# Substitutions in a minibinder for a Rhizobiaceae carrier domain-containing protein

The target, a carrier domain-containing protein from Rhizobiaceae: MSLSTVERLRTAVTGLLAARGDRDPVRDDESLFITGRLDSLAATEMIMLLEQDFALDLASADFDVSALDTIADITDLISRARN

The starting minibinder: MRRLSEGQRRRLEEIYANLQRQIDEVEREIRRGGASSPRVRRRLRILRRFRDYLRYALAVLFA

Here is the predicted structure of the unmutated complex.
Amino acid sequence: MSLSTVERLRTAVTGLLAARGDRDPVRDDESLFITGRLDSLAATEMIMLLEQDFALDLASADFDVSALDTIADITDLISRARN
Amino acid sequence: MRRLSEGQRRRLEEIYANLQRQIDEVEREIRRGGASSPRVRRRLRILRRFRDYLRYALAVLFA
Repeated sequence: MSLSTVERLRTAVTGLLAARGDRDPVRDDESLFITGRLDSLAATEMIMLLEQDFALDLASADFDVSALDTIADITDLISRARN
Repeated sequence: MRRLSEGQRRRLEEIYANLQRQIDEVEREIRRGGASSPRVRRRLRILRRFRDYLRYALAVLFA
């Protein structure tokens, strides 16, 4: 049984935060960028992960990069890109 | 400091350019007296945060 998109993303974001010593739980509706929980290294790694593991094209003119703020937002974006 | 491949660096530069294009579009709409709703302002903050993070990463983390 494979993990759902939201579970895979939550796991990946949790890992990025833990790599920086941040072991606090992350909510799906929590802002990752505005709150400052991600630094530039972690944010860069998240961007590469989204393209590599979730097949998003963040350089596309049709891609709304501002939708990458919460796990819930990113999950919705991935689901719409796959349709 | 982490080093990324040349291909990864080039990809991040493309994403950075897209972020800047989107920021420019939102700023133009605001200047035209368009939407400056809370949603538009939040979108601009997120885009600028992403751009600043990528700018820093491209300038420092790959040097």

The binder lays two helices across a site where hydrophobic target residues, including Phe33, Ile47, Met48 and Val65, lie among polar and acidic ones. Helix 1 runs past target Met48, Glu51 and the loop from Asp57 to Phe63. Helix 2 covers target Phe33, Ile34, Ser40, Thr44 and the stretch from Asp64 to Asp69.

All structures here are computed, so every effect on binding is a prediction, not a measurement. Each candidate makes substitutions in the incumbent, the best binder so far.

## Candidate 1

Is binding gained or reduced with Arg2 to Asn, Gln8 to Ser and Arg43 to Leu? Reduced, the prediction says.

In the incumbent, Arg43 on helix 2 forms a salt bridge with target Asp64 and a hydrogen bond with target Ser66, neither of which a leucine side chain can make. Binder Gln8 rests on target Met48, while Arg2 only grazes the target. The variant cannot be placed reliably, so blaming the lost arginine bonds is only an inference.

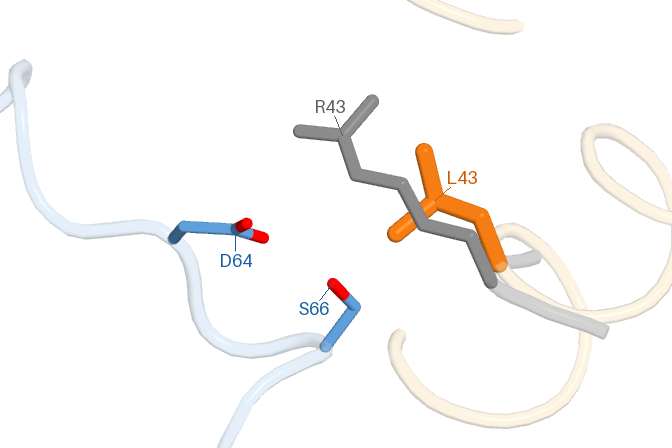
Arg43 to Leu beside target Asp64 and Ser66, with the old side chain gray, the new one orange and target residues blue. Here and below, any dashes link polar atoms that lie close in one sampled model; only those that persist from model to model count as bonds in the text.

## Candidate 2

Would ordering Arg11 to Lys give me a better binder than I have now? No, one predicted to be equivalent.

On helix 1, lysine preserves arginine's salt bridges to target Glu51 and Asp57. Either positive side chain appears to suit this acidic patch.

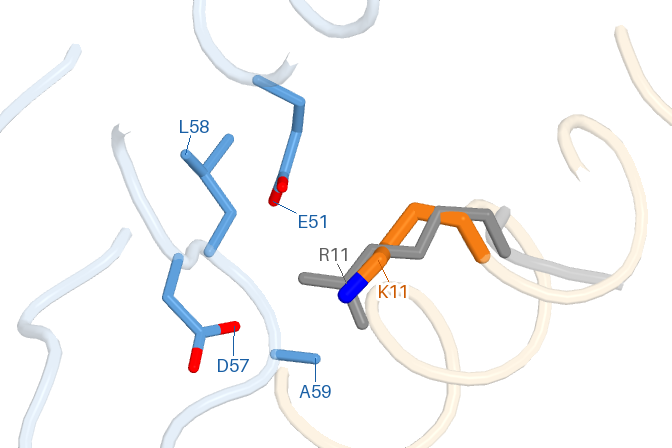
Arg11 to Lys with target Glu51 and Asp57.

## Candidate 3

True or false: with Arg42 to Gln and Ala57 to Glu, the design binds less tightly than the incumbent. False; predicted binding is roughly equal.

On helix 2, Gln42 gives up the salt bridge to target Asp69. Binder Glu57 trades alanine's contact with target Thr44 for hydrogen bonds to target Ser40 and the Leu41 backbone. Loss and gain may cancel.

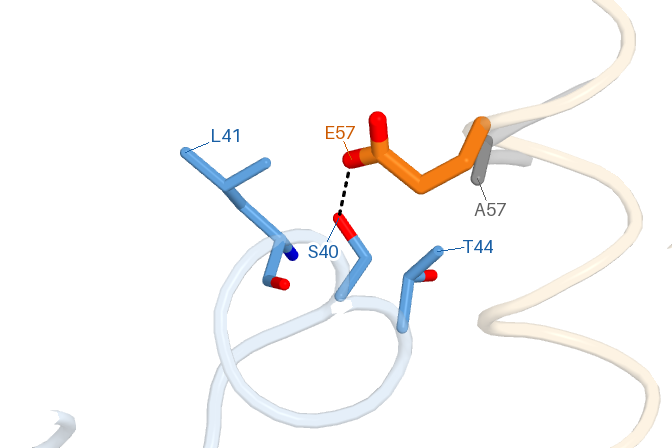
Ala57 to Glu with target Ser40, Leu41 and Thr44.

## Candidate 4

Is binding gained or reduced with Arg11 to Glu? It is predicted to be reduced.

No dependable bound structure emerges. Glutamate puts a negative charge where arginine pairs with target Glu51 and Asp57, so repulsion is a likely cause, consistent with lysine being tolerated.

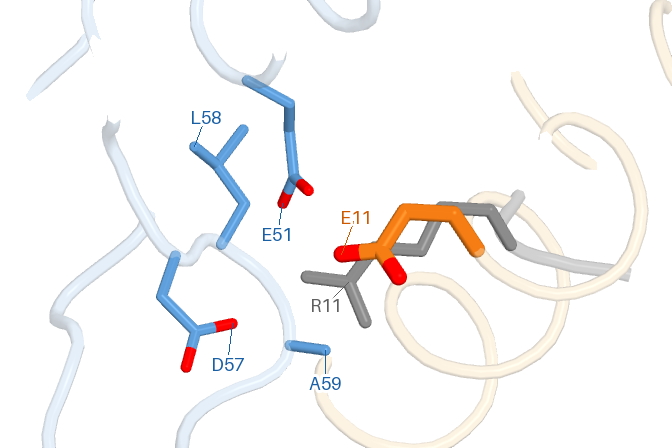
Arg11 to Glu with target Glu51 and Asp57.

## Candidate 5

Would Leu19 to Tyr, Arg43 to Gly and Tyr56 to Trp give me a better binder? No, a worse one is expected.

The incumbent's Leu19 touches target Val65, and its Tyr56 touches target Ser40. Larger rings might crowd those spots, while glycine removes the bonds to target Asp64 and Ser66 and may loosen helix 2. The variant's placement is uncertain, and these causes cannot be separated.

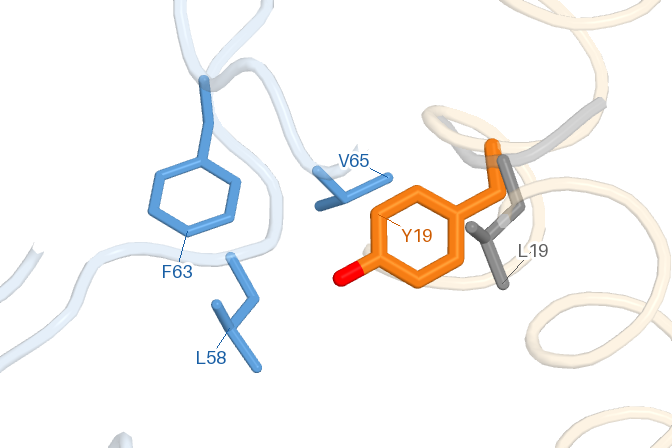
Leu19 to Tyr with target Leu58, Phe63 and Val65.

## Candidate 6

True or false: Glu14 to Ala, Asn18 to Gln and Ile46 to Val together weaken binding. False; modelled binding is about the same.

On helix 1, Gln18 stays against target Ala59 but loses asparagine's hydrogen bonds to the backbone of target Leu58 and Ser60. Binder position 14 remains peripheral, and Val46 keeps isoleucine's contacts with target Ile34, Ser66 and Asp69.

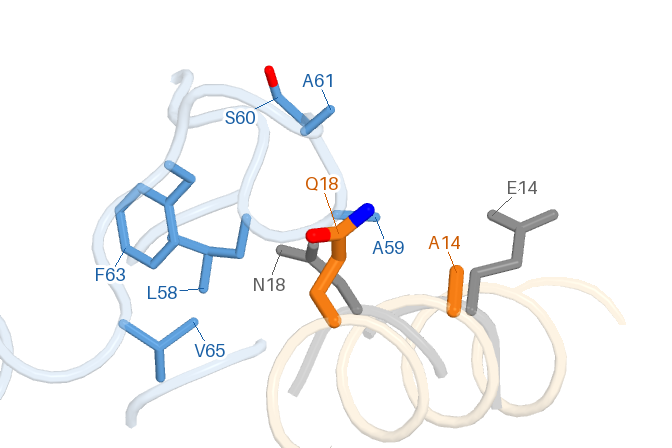
Asn18 to Gln and Glu14 to Ala with target Leu58, Ala59 and Ser60.

## Candidate 7

Is binding gained or reduced with Asn18 to Trp and Leu54 to Phe? Greatly reduced, by prediction.

The incumbent's Asn18 lies against the target loop around Ala59, and its Leu54 meets target Ile47. Either spot may lack room for an aromatic ring, but there is no trustworthy complex to show which.

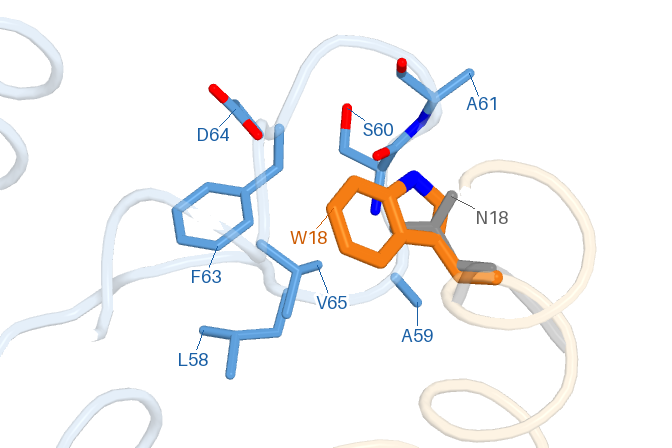
Asn18 to Trp, overlaid on the incumbent's pose, with target Leu58, Ala59 and Ser60.

## Candidate 8

Would ordering Asn18 to Arg with Ile46 to Val get me a better binder? No, an equivalent one, as computed.

Binder Arg18 hydrogen-bonds to the target backbone at Ser60, Ala61 and Phe63, while binder Gln22 switches its bond from target Phe63 to Asp64. Valine again preserves the packing at position 46. The loop seems to accept different bonding arrangements without rewarding this one.

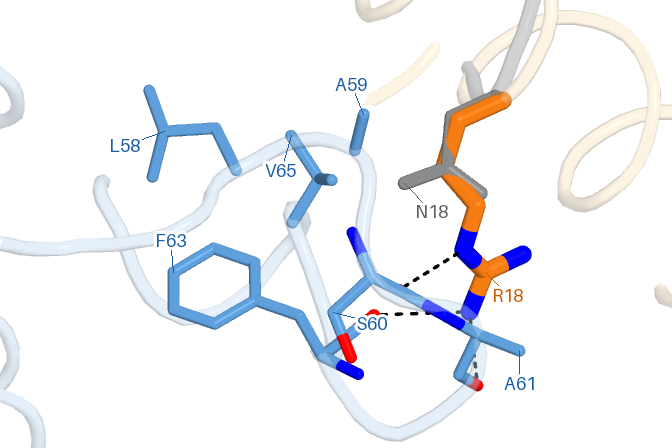
Asn18 to Arg with target Ser60, Ala61 and Phe63.

## Candidate 9

True or false: the variant with Ile15 to His, Gln22 to Tyr and Arg45 to Ile binds less tightly than the incumbent. True, it is predicted to bind less tightly.

On helix 1, Ile15 nestles against target Leu58 and Ala59, and Gln22 bonds to the backbone of target Phe63 and Val65. Binder Arg45 hardly reaches the target. A more polar histidine or a bulky tyrosine could upset this fit, though the variant's contacts cannot be read with confidence.

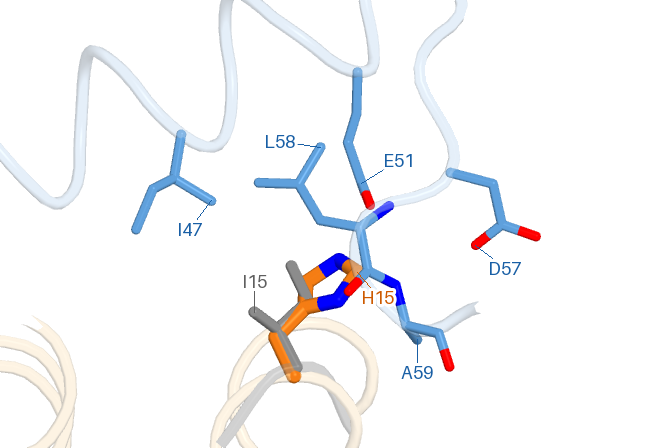
Ile15 to His, overlaid on the incumbent's pose, with target Glu51, Leu58 and Ala59.

## Candidate 10

Is binding gained or reduced with Leu4 to Phe, Tyr53 to Asp and Ala57 to Ser? Gained, in the prediction, and this candidate becomes the incumbent.

Phe4, in the binder's opening loop, keeps target Met48 and also reaches Thr44. On helix 2, Asp53 gives up tyrosine's contacts with target Phe33, Leu38 and Asp39 but hydrogen-bonds to Ser40. Binder Ser57 adds hydrogen bonds to target Thr44 and the Ser40 backbone. Short polar side chains plausibly suit these target hydroxyls, although this candidate alone cannot divide the credit.

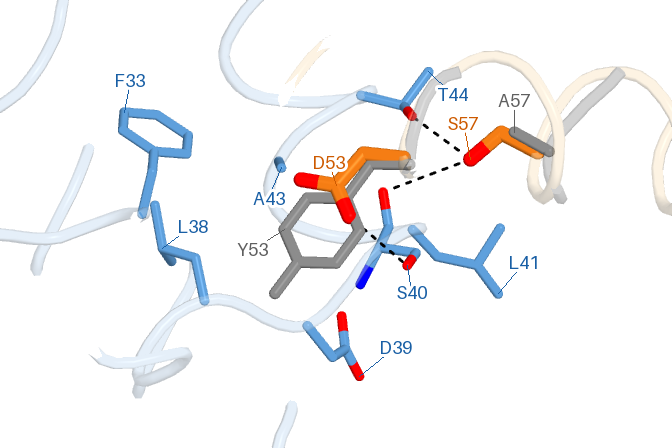
Tyr53 to Asp and Ala57 to Ser with target Ser40, Ala43 and Thr44.

## Candidate 11

Would Met1 to Ile give me a better binder? No, it is expected to be equivalent.

The binder's first residue shifts from target Leu41 to Glu45. A chain end is often mobile, which may explain the indifference.

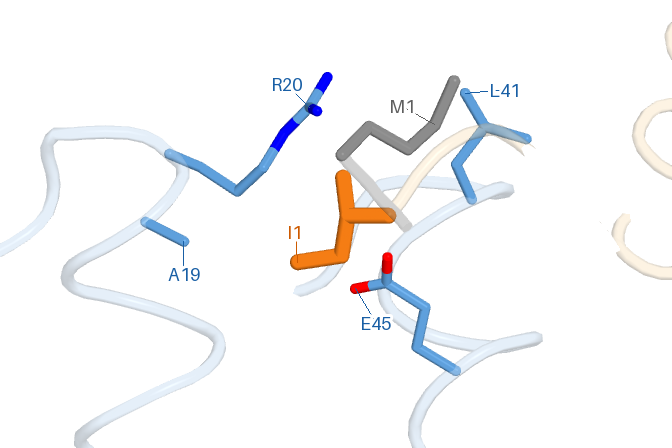
Met1 to Ile with target Leu41 and Glu45.

## Candidate 12

True or false: Ile46 to Glu with Leu54 to Gly weakens binding. True, modelled binding is weaker.

Binder Glu46 keeps target Ile34 but loses Ser66 and Asp69, and binder Arg42 loses its salt bridge to that aspartate. Glycine at 54 no longer covers target Thr44 and Ile47. Charge repulsion and lost hydrophobic packing could both contribute.

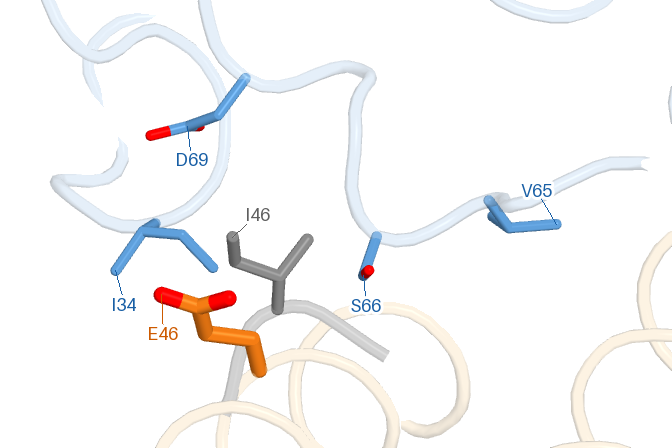
Ile46 to Glu with target Ile34, Ser66 and Asp69.

## Candidate 13

Is binding gained or reduced with Met1 to Trp and Leu47 to Lys? Neither; it is predicted to be essentially unchanged.

Tryptophan rests on target Leu41 as methionine does. On helix 2, Lys47 exchanges contact with target Val65 for a salt bridge to target Asp64, apparently an even trade.

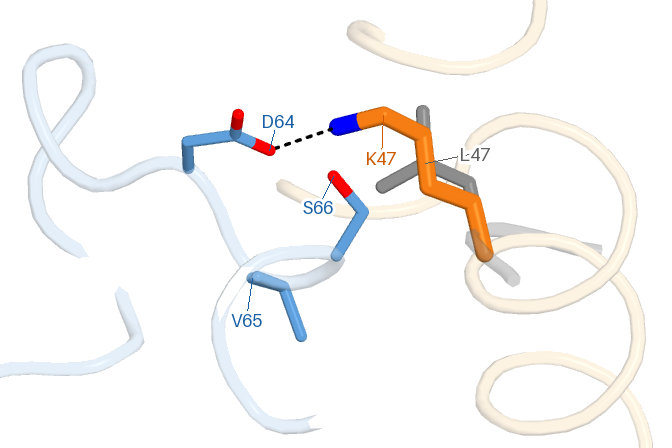
Leu47 to Lys with target Asp64, Val65 and Ser66.

## Candidate 14

Would ordering Gln8 to Asp with Gln20 to Glu give me a better binder? Yes, by prediction, and both substitutions carry forward.

On helix 1, Asp8 stays against target Met48 and adds a hydrogen bond to target Gln52, which binder Arg2 now bonds to as well. This may explain the gain, though binder Glu20, with no lasting target contact, could help indirectly.

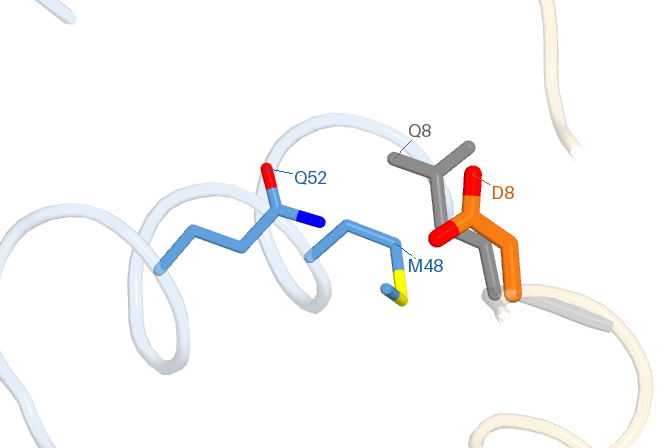
Gln8 to Asp with target Met48 and Gln52.

## Candidate 15

True or false: the Asp53 to Tyr variant binds less tightly than the incumbent. True, its computed binding is weaker.

Tyrosine regains target Phe33, Leu38 and Asp39 but loses the hydrogen bond to Ser40, and binder Leu54 slips off target Thr44. This reversal isolates position 53: aspartate is favored despite touching less, perhaps because it lets helix 2 seat better.

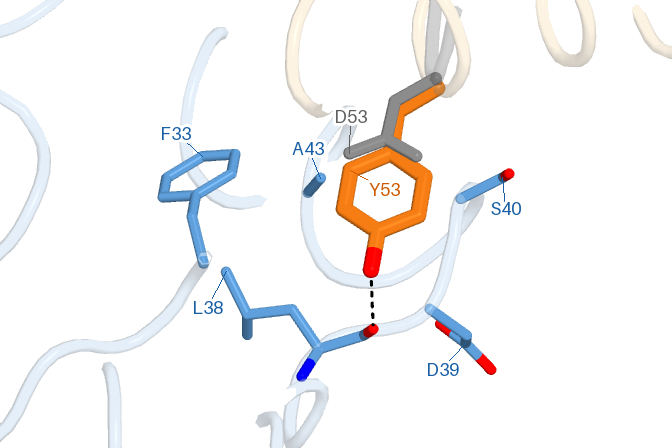
Asp53 to Tyr with target Phe33, Leu38, Asp39 and Ser40.

## Candidate 16

Is binding gained or reduced with Phe4 to Leu, Asp53 to Tyr and Leu54 to Ile? Reduced, as modelled.

Binder Leu4 loses phenylalanine's hold on target Thr44, Glu45 and Met48. Tyrosine again forfeits the bond to target Ser40, and binder Ile54 touches target Ile47 but not Thr44. Tyrosine alone already costs that contact and lowers predicted binding, so the share of the other substitutions is unclear.

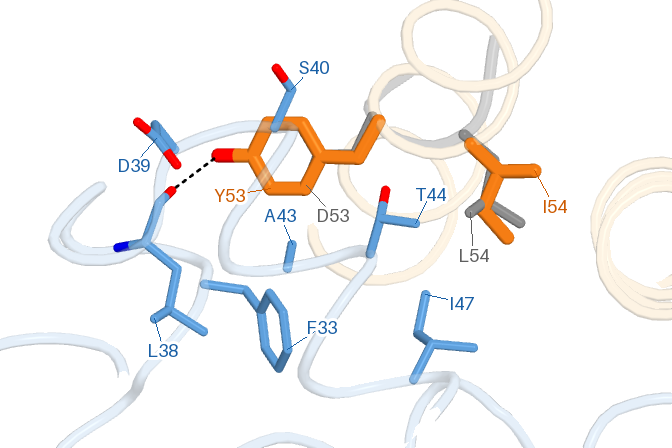
Asp53 to Tyr and Leu54 to Ile with target Ser40, Thr44 and Ile47.

## Candidate 17

Would Arg49 to Gln give me a better binder than I have now? Yes, a better one is predicted, and it becomes the incumbent.

On helix 2, arginine lies against target Phe33 and bonds to the backbone of target Phe33 and Leu38. Glutamine instead leans on target Ile34, while binder Arg42 leaves that residue and hydrogen-bonds to target Ser31. These contacts do not clearly explain the gain.

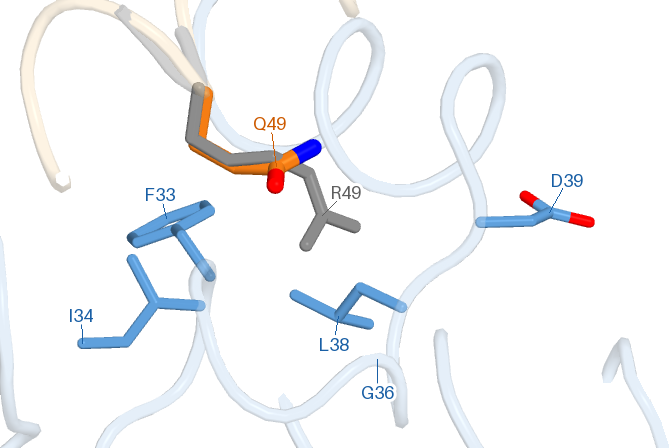
Arg49 to Gln with target Phe33, Ile34 and Leu38.

## Candidate 18

True or false: Asp8 to Leu, Asn18 to Lys and Leu19 to Met together weaken binding. True, weaker binding is expected.

Binder Leu8 keeps target Met48 but cannot hydrogen-bond to Gln52. Binder Lys18 bonds to the target backbone at Ser60 and Phe63, and Met19 stays on target Val65. Meanwhile, binder Leu12 loses target Met48, and binder Gln22 loses its bond to target Phe63 and its packing against Val65. Any of these losses could contribute.

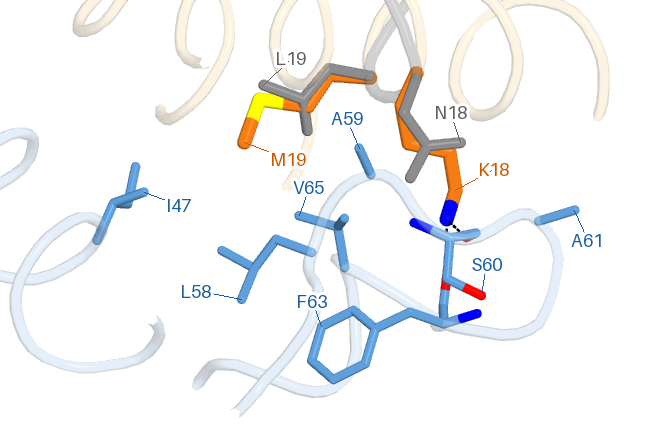
Asn18 to Lys and Leu19 to Met with target Ser60, Phe63 and Val65.

## The resulting design

The best design overall is candidate 17: MRRFSEGDRRRLEEIYANLERQIDEVEREIRRGGASSPRVRRRLRILRQFRDDLRYSLAVLFA

It carries Leu4 to Phe, Gln8 to Asp, Gln20 to Glu, Arg49 to Gln, Tyr53 to Asp and Ala57 to Ser, and is predicted to bind far better than the starting design.

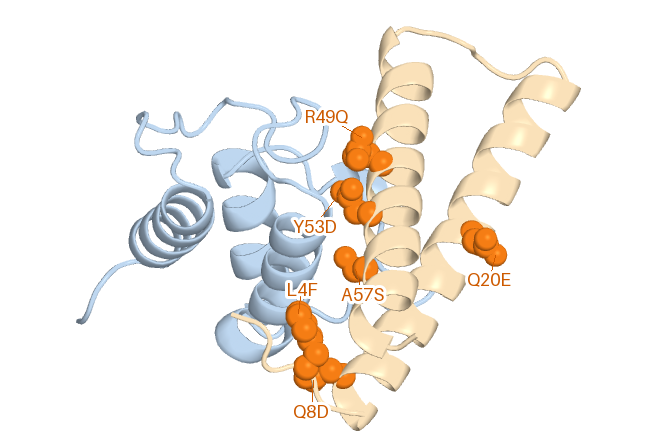
The final complex, with the target pale blue, the binder pale orange and the side chains that differ from the start as orange spheres.

## What this target wants from a binder

On helix 1, the predictions favor a positive side chain at 11, facing target Glu51 and Asp57. Hydrophobic Leu12, Ile15 and Leu19 supply packing, while polar residues at 18 and 22 bond to the target backbone. Binder Asp8, facing target Gln52, and Phe4 in the preceding loop, over target Met48, are favored within groups of substitutions.

On helix 2, the favored design sets Arg42 and Arg43 against target Asp69 and Asp64, and hydrophobic residues at 46, 50 and 54 over target Ile34, Phe33 and Ile47, although Phe50 is never varied. Binder Asp53 and Gln49 each have support from a single substitution, while Ser57, bonding to target Ser40 and Thr44, has it only in combination. Binder positions 1 and 47 appear tolerant.

The predictions argue directly against glutamate at 11 and tyrosine at 53. On the weaker evidence of combined substitutions, they also discourage removing Arg43, placing an acid at 46 with glycine at 54, and crowding positions 15, 18, 19, 22 or 54 with aromatic rings.